A nanobody against a gammaproteobacterial toxin

A tryptophan on one of the target's helices is the most distinctive residue of this site, with a leucine and a valine beside it. The site extends across neighbouring helical surface to a strand near the N-terminus. The target is a toxin from Gammaproteobacteria, possibly just one domain of it, and the binder is a nanobody. All structures and effects on binding described here are computed, not measured.

Target sequence: MLEIKIRPLARKDLVEIWRYTAKTWGQPQADLYVTNISTQVSKLADNPTMGRSVDEIFTNCRLYPCGRHILLYQVAHQSLEIVRVLHQSMDVASQPLA

Starting nanobody: QVQLQESGGGLVQAGGSLRLSCAASGRTFSLYGMGWFRKAPGKEREFVAAINLLFEEIYYADSVKGRFAFSRDNAKNTVYLQMNSLKPEDTAVYYCVASTILSSNLGRPEVYNYWGQGTQVTVSS

Folding the sequences together gives this model.
């Protein structure tokens, strides 16, 4: 079972997703949405190859869709690291990774 | 998936201090809340203090505000409760709690799906 790590930018992404969702649809929806993202990250740690490889854009990275967002992550020998949590409309290649 | 281990309880005279610790292990990424509740004989469980782990905001019950200080060691997934100016009415079993659910009200015991075994704090006069 892989250890889950989250990069600082990915944590900021989660805070901003919560704030946007709460402002738009209310706090209960924001709580549920962010909680569901965490559930999907746990599933990824159990089966880390579910995401699509994007090695051609960022070395050793994978993408997995989650709601209206995409999890950008890396898999190491003993860990799964969440690099970013991006809105599905964003240009992934233009995003900073840390 | 998460295990909580408490320590630091004991017997202390009124006006004294104790520091409680709670270490979380396992899949701690999924935690959105950690904190402390207490239960005295014949009373319902009472909220003491907690942190929202997404926003890193700390909340206190009015009865302990200014006397107790909650803190967190990120590197070790450990939270602490520094209890100062202790009173006999602080006597209780103190429980470390954790939640995988984001909630706007960390004072409700139903939010927490992980509970420690409890540590006794006894404040004598």
């Amino acid at each position: 079972m892989l250890e889950i790590k989250i990069r600082p930018l990915a944590r900021k992404d989660l805070v901003e997703i919560w704030r946007y969702t709460a402002k738009t649809w209310g706090q209960p929806q924001a709580d549920l949405y962010v909680t569901n993202i965490s559930t999907q990250v746990s599933k990824l740690a159990d089966n880390p190859t579910m995401g699509r490889s994007v090695d051609e854009i960022f070395t050793n990275c994978r993408l997995y869709p989650c709601g209206r967002h995409i999890l950008l992550y890396q898999v190491a020998h003993q860990s799964l690291e969440i690099v970013r949590v991006l809105h599905q409309s964003m240009d992934v290649a233009s995003q900073p990774l840390a | 998936q998460v295990q909580l281990q408490e320590s630091g309880g004991g017997l202390v005279q009124a006006g004294g201090s104790l520091r409680l610790s709670c270490a979380a292990s396992g899949r701690t990424f999924s935690l959105y809340g950690m904190g402390w509740f207490r239960k005295a004989p014949g009373k319902e469980r009472e909220f003491v203090a907690a942190i929202n782990l997404l926003f890193e905001e700390i909340y206190y019950a009015d009865s302990v505000k200014g006397r107790f200080a909650f803190s967190r060691d990120n590197a070790k997934n450990t939270v602490y409760l520094q209890m100062n100016s202790l009173k006999p009415e602080d006597t209780a079993v103190y429980y470390c709690v954790a939640s995988t659910i984001l909630s706007s009200n960390l004072g409700r015991p139903e939010v927490y799906n992980y509970w420690g075994q409890g540590t006794q704090v006894t404040v004598s006069s």

Numbering is sequential along each chain and follows no antibody scheme. In the starting model, the binder's CDR2 lays Leu54 and Phe55 against the target's tryptophan, Trp18. CDR1 reaches from the target's N-terminus to its Val34 and Ser38, and CDR3 rests Leu102 on its Asp31 and Val34. Each mutant is made from the current lead and compared with it.

In our computational screen, Arg27Tyr is predicted to weaken binding. This CDR1 arginine lies against the target's Met1 and forms a salt bridge with its Asp46. The mutant cannot be placed reliably, but losing the positive charge opposite Asp46 is a plausible cause. The starting design remains the lead.

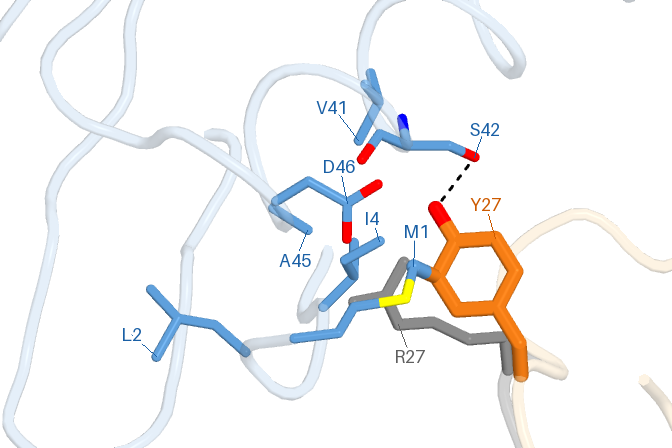
Arg27Tyr near the target's Met1 and Asp46, with the old side chain gray, the new one orange and target residues blue. Dashes in these pictures mark polar contacts in a single prediction; the description keeps to bonds found in a majority of the models.

The Tyr32Val and Leu54Met variant shows reduced predicted binding and is set aside. Tyr32 in CDR1 hydrogen-bonds to the target's Ser38 and the backbone of Val34, which a valine side chain cannot do. Leu54 nestles against the target's Leu14, Val15 and Trp18, where methionine would be more flexible. The mutant's pose is uncertain, and either replacement could be responsible.

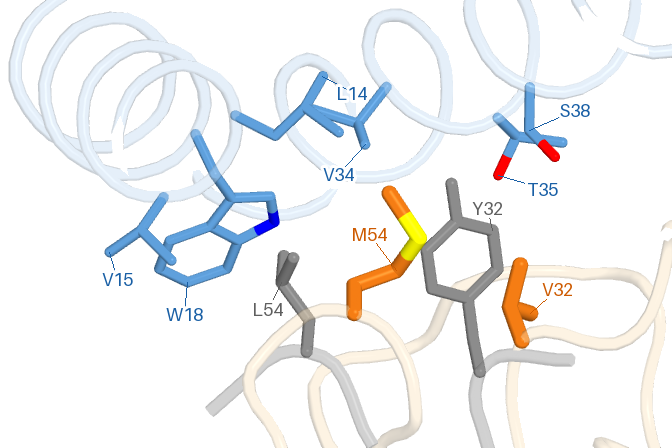
Tyr32Val and Leu54Met with the target's Leu14, Val15, Trp18, Val34 and Ser38.

Under Phe55Tyr, modelled affinity for the target goes down. Phe55 covers the target's Val15 and Trp18, and tyrosine adds only a hydroxyl. That polar group may be unwelcome on so greasy a patch, though there is no dependable model to show it. Phenylalanine stays.

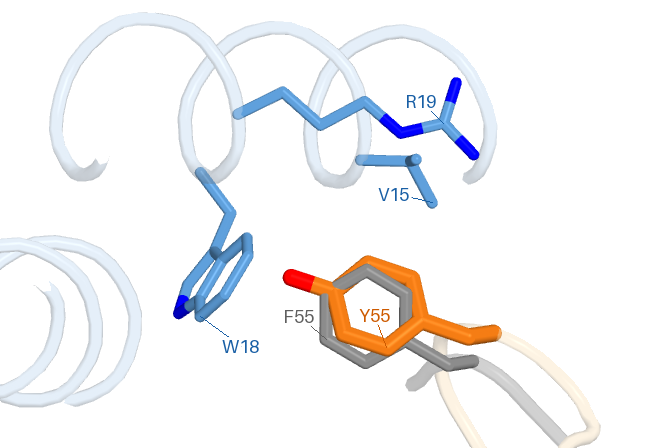
Phe55Tyr beside the target's Val15, Trp18 and Arg19.

Together, Leu53Trp and Asn105Tyr are predicted to strengthen binding. Leu53 in CDR2 only grazes the target's Arg11, whereas Trp53 makes a backbone hydrogen bond with it and spreads its ring over Val34 and Ser38. Position 105 in CDR3 has no consistent contact before or after. CDR1 also shifts: Leu31 gains the target's Ile4, Ile6 and Ser38, while Phe29 leaves Ile4 and Tyr32 leaves Val34. The contacts point toward the tryptophan, but neither replacement is tested alone. Both enter the new lead.

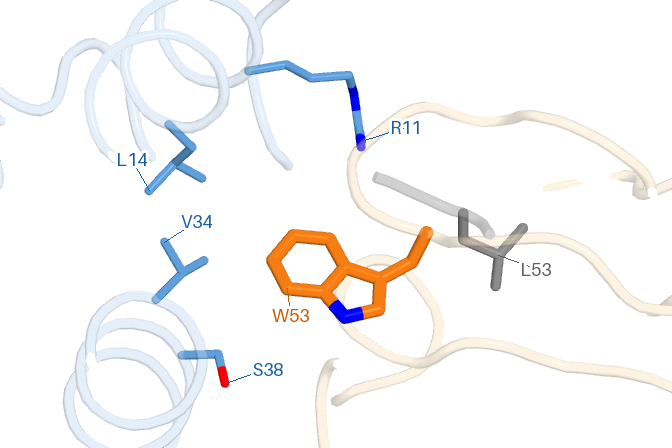
Leu53Trp with the target's Arg11, Leu14, Val34 and Ser38.

The Trp53Leu and Leu102Ser variant shows sharply reduced predicted binding and is dropped. It gives up the new indole and also shrinks Leu102, which packs against the target's Asp31 and Val34 and has a backbone hydrogen bond with Thr35. No convincing pose emerges. Both replacements remove nonpolar bulk around Val34, which may be the trouble.

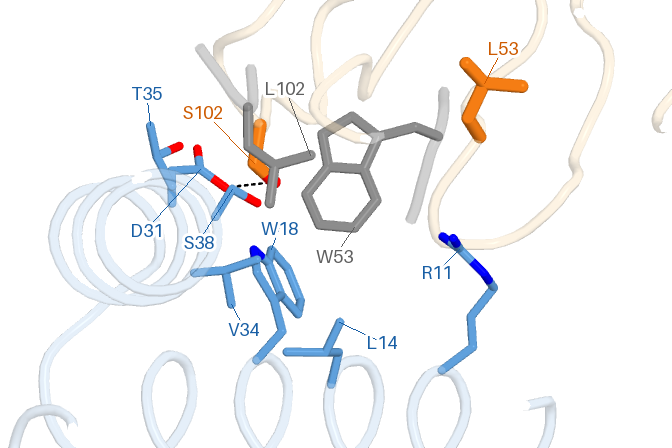
Trp53Leu and Leu102Ser with the target's Arg11, Asp31, Val34, Thr35 and Ser38.

Under Thr28Asp with Leu54Pro, computed affinity falls steeply. Thr28 in CDR1 just brushes the target's Ile4, and aspartate would put a charge beside that nonpolar residue. Proline would constrain CDR2 and withdraw the leucine's reach toward Leu14, Val15 and Trp18. The mutant has no settled pose, the two effects cannot be separated, and the lead stands.

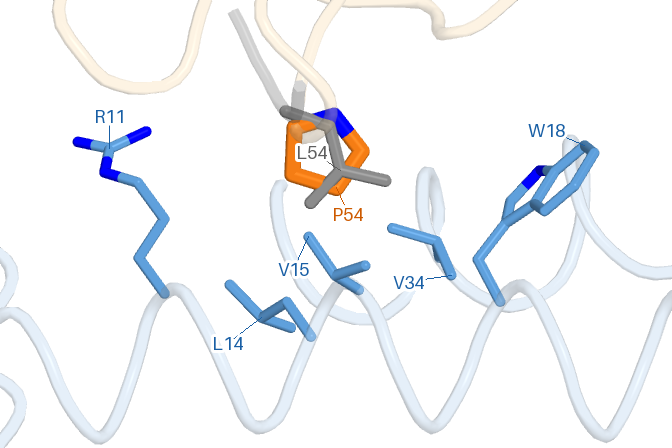
Leu54Pro facing the target's Leu14, Val15 and Trp18.

In the screen, Phe29Ser is predicted to weaken binding greatly, and it is not kept. The contacts do not explain this, since Phe29 has no lasting hold on the target in the current lead and the mutant cannot be placed with confidence. Perhaps the ring supports the shape of CDR1 in this particular sequence.

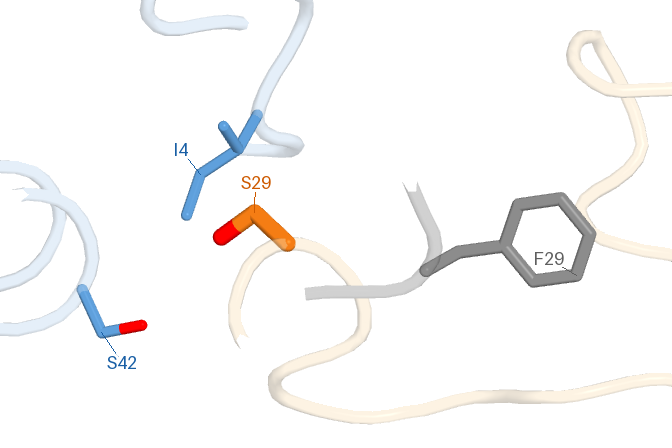
Phe29Ser, laid onto the earlier design's pose, near the target's Ile4 and Ser42.

The Phe55His variant shows reduced binding in the model. Histidine still meets the target's Trp18 but loses Val15. It is the second more polar ring to do worse here, suggesting that this patch prefers a purely hydrocarbon partner. The lead keeps Phe55.

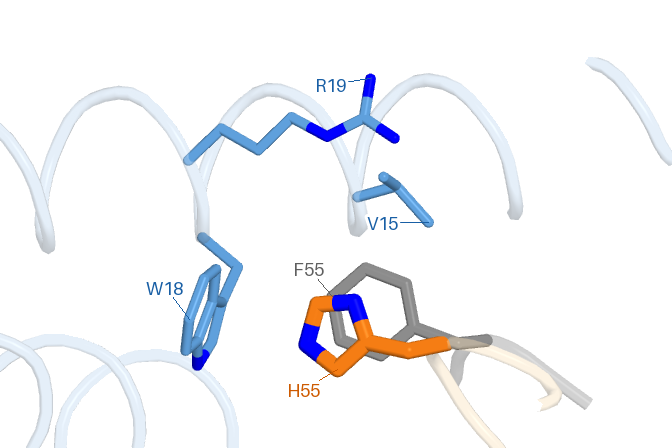
Phe55His beside the target's Val15, Trp18 and Arg19.

Under Arg27Phe with Leu54Val, predicted affinity drops a long way. In the current lead, Arg27 lies along the target's Met1, Leu2 and Ile4 and pairs with Asp46. Phenylalanine cannot form that salt bridge, and valine is probably short for the Leu14, Val15 and Trp18 patch. Either could matter, and no reliable pose helps decide. Neither is retained.

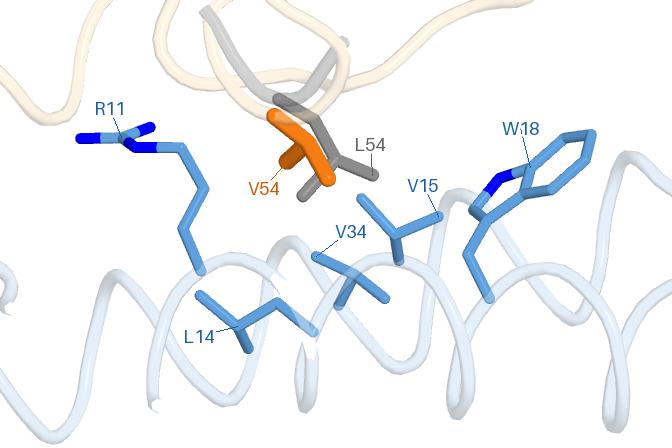
Leu54Val facing the target's Leu14, Val15 and Trp18.

The pair Ser30Met and Leu54Ile is predicted to weaken binding severely and is discarded. Ser30 in CDR1 hydrogen-bonds to the backbone of the target's Ile4, a role methionine is poorly equipped for. Isoleucine keeps leucine's size but branches closer to the main chain, which may spoil the fit against Trp18 and its neighbours. With the pose unresolved, both explanations are conjecture.

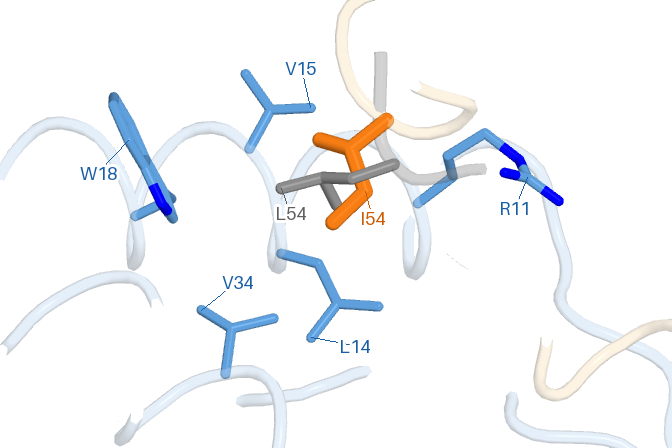
Leu54Ile facing the target's Leu14, Val15 and Trp18.

The Ser30Leu and Leu102His variant shows reduced computed binding. Leu30 trades the hydrogen bond to the target's Ile4 for packing on Ser42, and the binder's Leu31 loses Ser38 and Val41. His102 gains hydrogen bonds to the target's Trp18 and Asp31 and keeps the backbone bond with Thr35, but lets go of Val34. The new polar contacts apparently do not repay the combined losses, so the lead is unchanged.

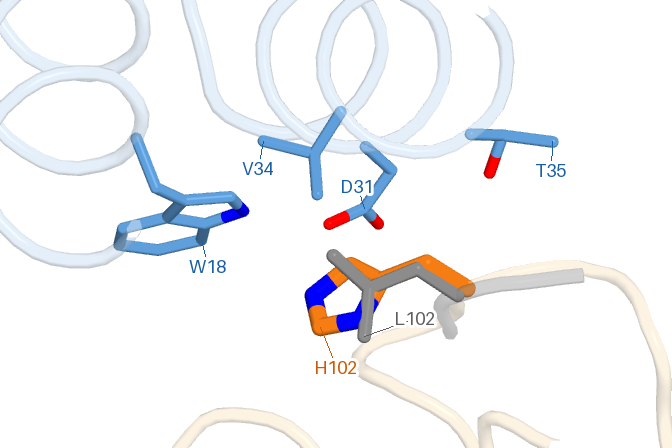
Leu102His with the target's Trp18, Asp31, Val34 and Thr35.

Under Gly26Ala, modelled affinity holds about steady. The glycine, at the edge of CDR1, hardly reaches the target's Met1, while alanine sets its methyl against Glu3. So small and peripheral a contact seems to be worth little, and the lead keeps glycine.

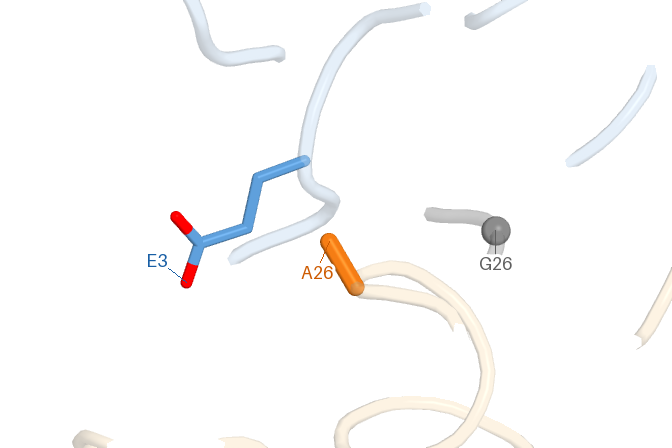
Gly26Ala near the target's Glu3, with the old binder laid onto the new pose.

In our screen, Leu102Tyr is predicted to strengthen binding greatly. Tyrosine preserves the packing on the target's Asp31 and Val34 and the backbone bond with Thr35, and it extends to Trp18. Next door, the binder's Ile101 now settles on Thr35. The larger ring probably fills this space better than leucine while keeping the Val34 contact that histidine lost. This mutant becomes the lead.

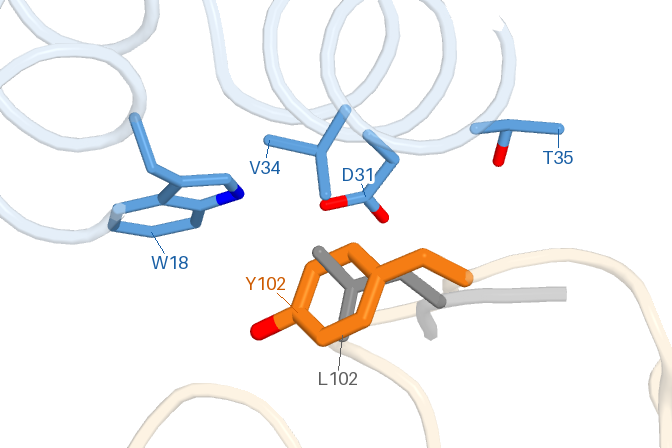
Leu102Tyr with the target's Trp18, Asp31, Val34 and Thr35.

The Phe29Ser and Ser30Arg variant shows improved predicted binding. Ser29 packs against the target's Glu3 and Ile4 and takes over the hydrogen bond to the Ile4 backbone from position 30. Arg30 runs along Met1 and Ile4, hydrogen-bonds to the backbone of Leu2 and forms a salt bridge with Asp46. The binder's Arg27 gives up its contacts with Leu2 and Ala45, and Thr28 leaves Ile4. Farther off, Tyr32 gains the target's Ser38, Phe55 gains Arg19 and Tyr105 gains Gln27.

Phe29Ser did very badly alone, so its effect evidently depends on context. The arginine may allow CDR1 to sit differently, but the lead has also acquired Tyr102 since then, and Ser30Arg is not tested by itself. Both replacements are carried forward.

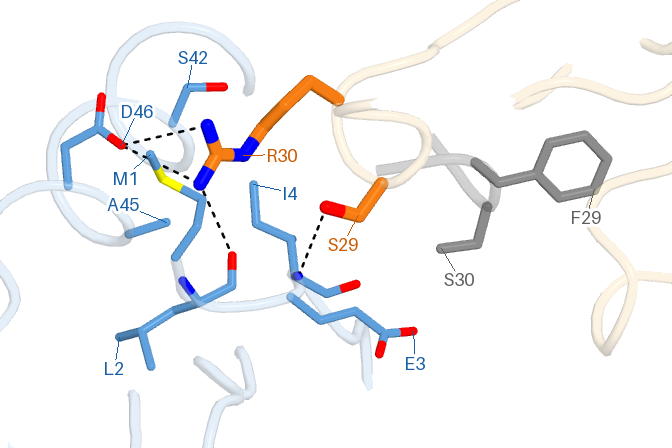
Phe29Ser and Ser30Arg with the target's Met1, Leu2, Glu3, Ile4 and Asp46, the old binder laid onto the new pose.

Under Val111Ile, computed affinity is essentially unchanged. Neither side chain at this CDR3 position keeps in touch with the target, so the extra carbon has no obvious work to do. Valine stays.

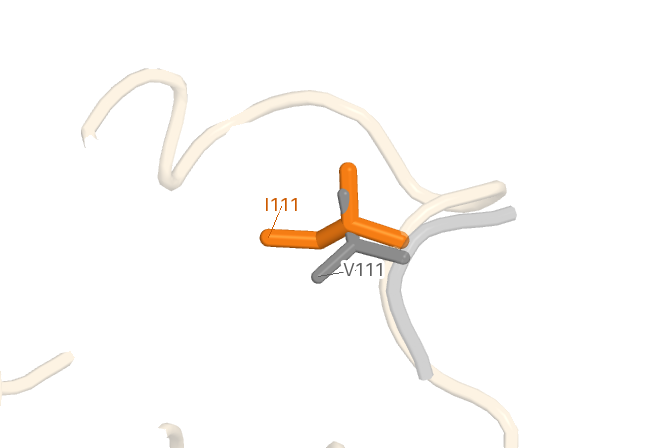
Val111Ile, with no target residue close enough to be drawn.

Tyr102Arg with Ser104Gly is predicted to weaken binding drastically, and the lead stands. Arginine replaces the ring lying on the target's Asp31 and Val34 with a flexible, charged chain. Glycine removes the hydroxyl of Ser104, a CDR3 residue that hydrogen-bonds to the target's Gln27 and Asp31. The mutant yields no trustworthy pose, and both losses may contribute.

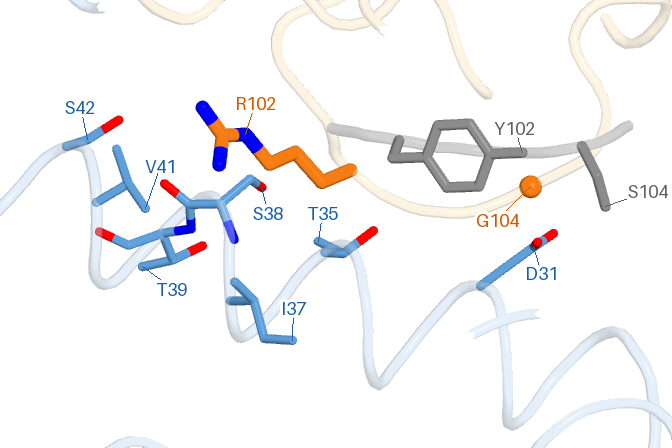
Tyr102Arg and Ser104Gly, laid onto the earlier design's pose, with the target's Asp31, Thr35 and Ser38.

The Ser104Val variant shows greatly reduced predicted binding and is not kept. Here the serine is changed alone. Valine cannot make its side-chain hydrogen bonds to the target's Gln27 and Asp31, and the branch may crowd the backbone bond with Asp31. The pose is uncertain, but a need for a small hydroxyl would fit both this result and the glycine mutant.

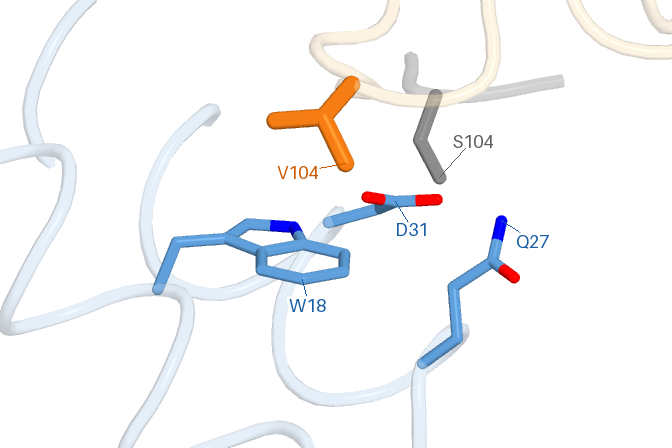
Ser104Val with the target's Trp18, Gln27 and Asp31.

The best design overall carries Phe29Ser, Ser30Arg, Leu53Trp, Leu102Tyr and Asn105Tyr. It is predicted to bind far better than the starting nanobody, and its interface is modelled with confidence.

Final nanobody: QVQLQESGGGLVQAGGSLRLSCAASGRTSRLYGMGWFRKAPGKEREFVAAINWLFEEIYYADSVKGRFAFSRDNAKNTVYLQMNSLKPEDTAVYYCVASTIYSSYLGRPEVYNYWGQGTQVTVSS

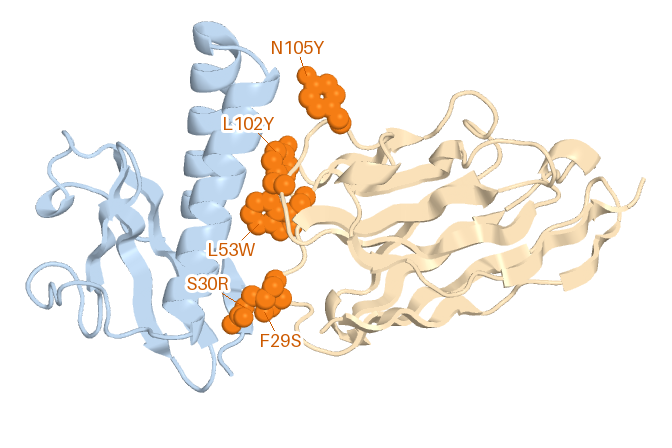
The final complex, with the target pale blue, the binder pale orange and the side chains that differ from the start as orange spheres.

Over the target's Leu14, Val15 and Trp18, the predictions favor nonpolar cover from the binder's Leu54 and Phe55. Trp53 adds packing on Leu14 in the final model, and Glu56 forms a salt bridge with the target's Arg11. More polar rings at 55 are disfavored. Every mutant that alters Leu54 also does worse, although each carries a second replacement.

Along the target's Gln27 to Thr35, the predictions favor tyrosine at binder position 102, the clearest single gain, and a small hydrogen-bonding serine at 104, flanked by Ile101 on Thr35 and Tyr105 on Gln27 and Pro28. Valine at 104 is best avoided, and serine, histidine and arginine at 102 appear only in weaker double mutants.

At the target's N-terminal end, they favor a serine that bonds to the Ile4 backbone and an arginine that pairs with Asp46, finally supplied by the binder's Ser29 and Arg30. Those two are best treated as a pair, and trading away the arginine that serves Asp46 is disfavored. Small additions at the rim or away from the target, as at 26 and 111, are expected to bring little.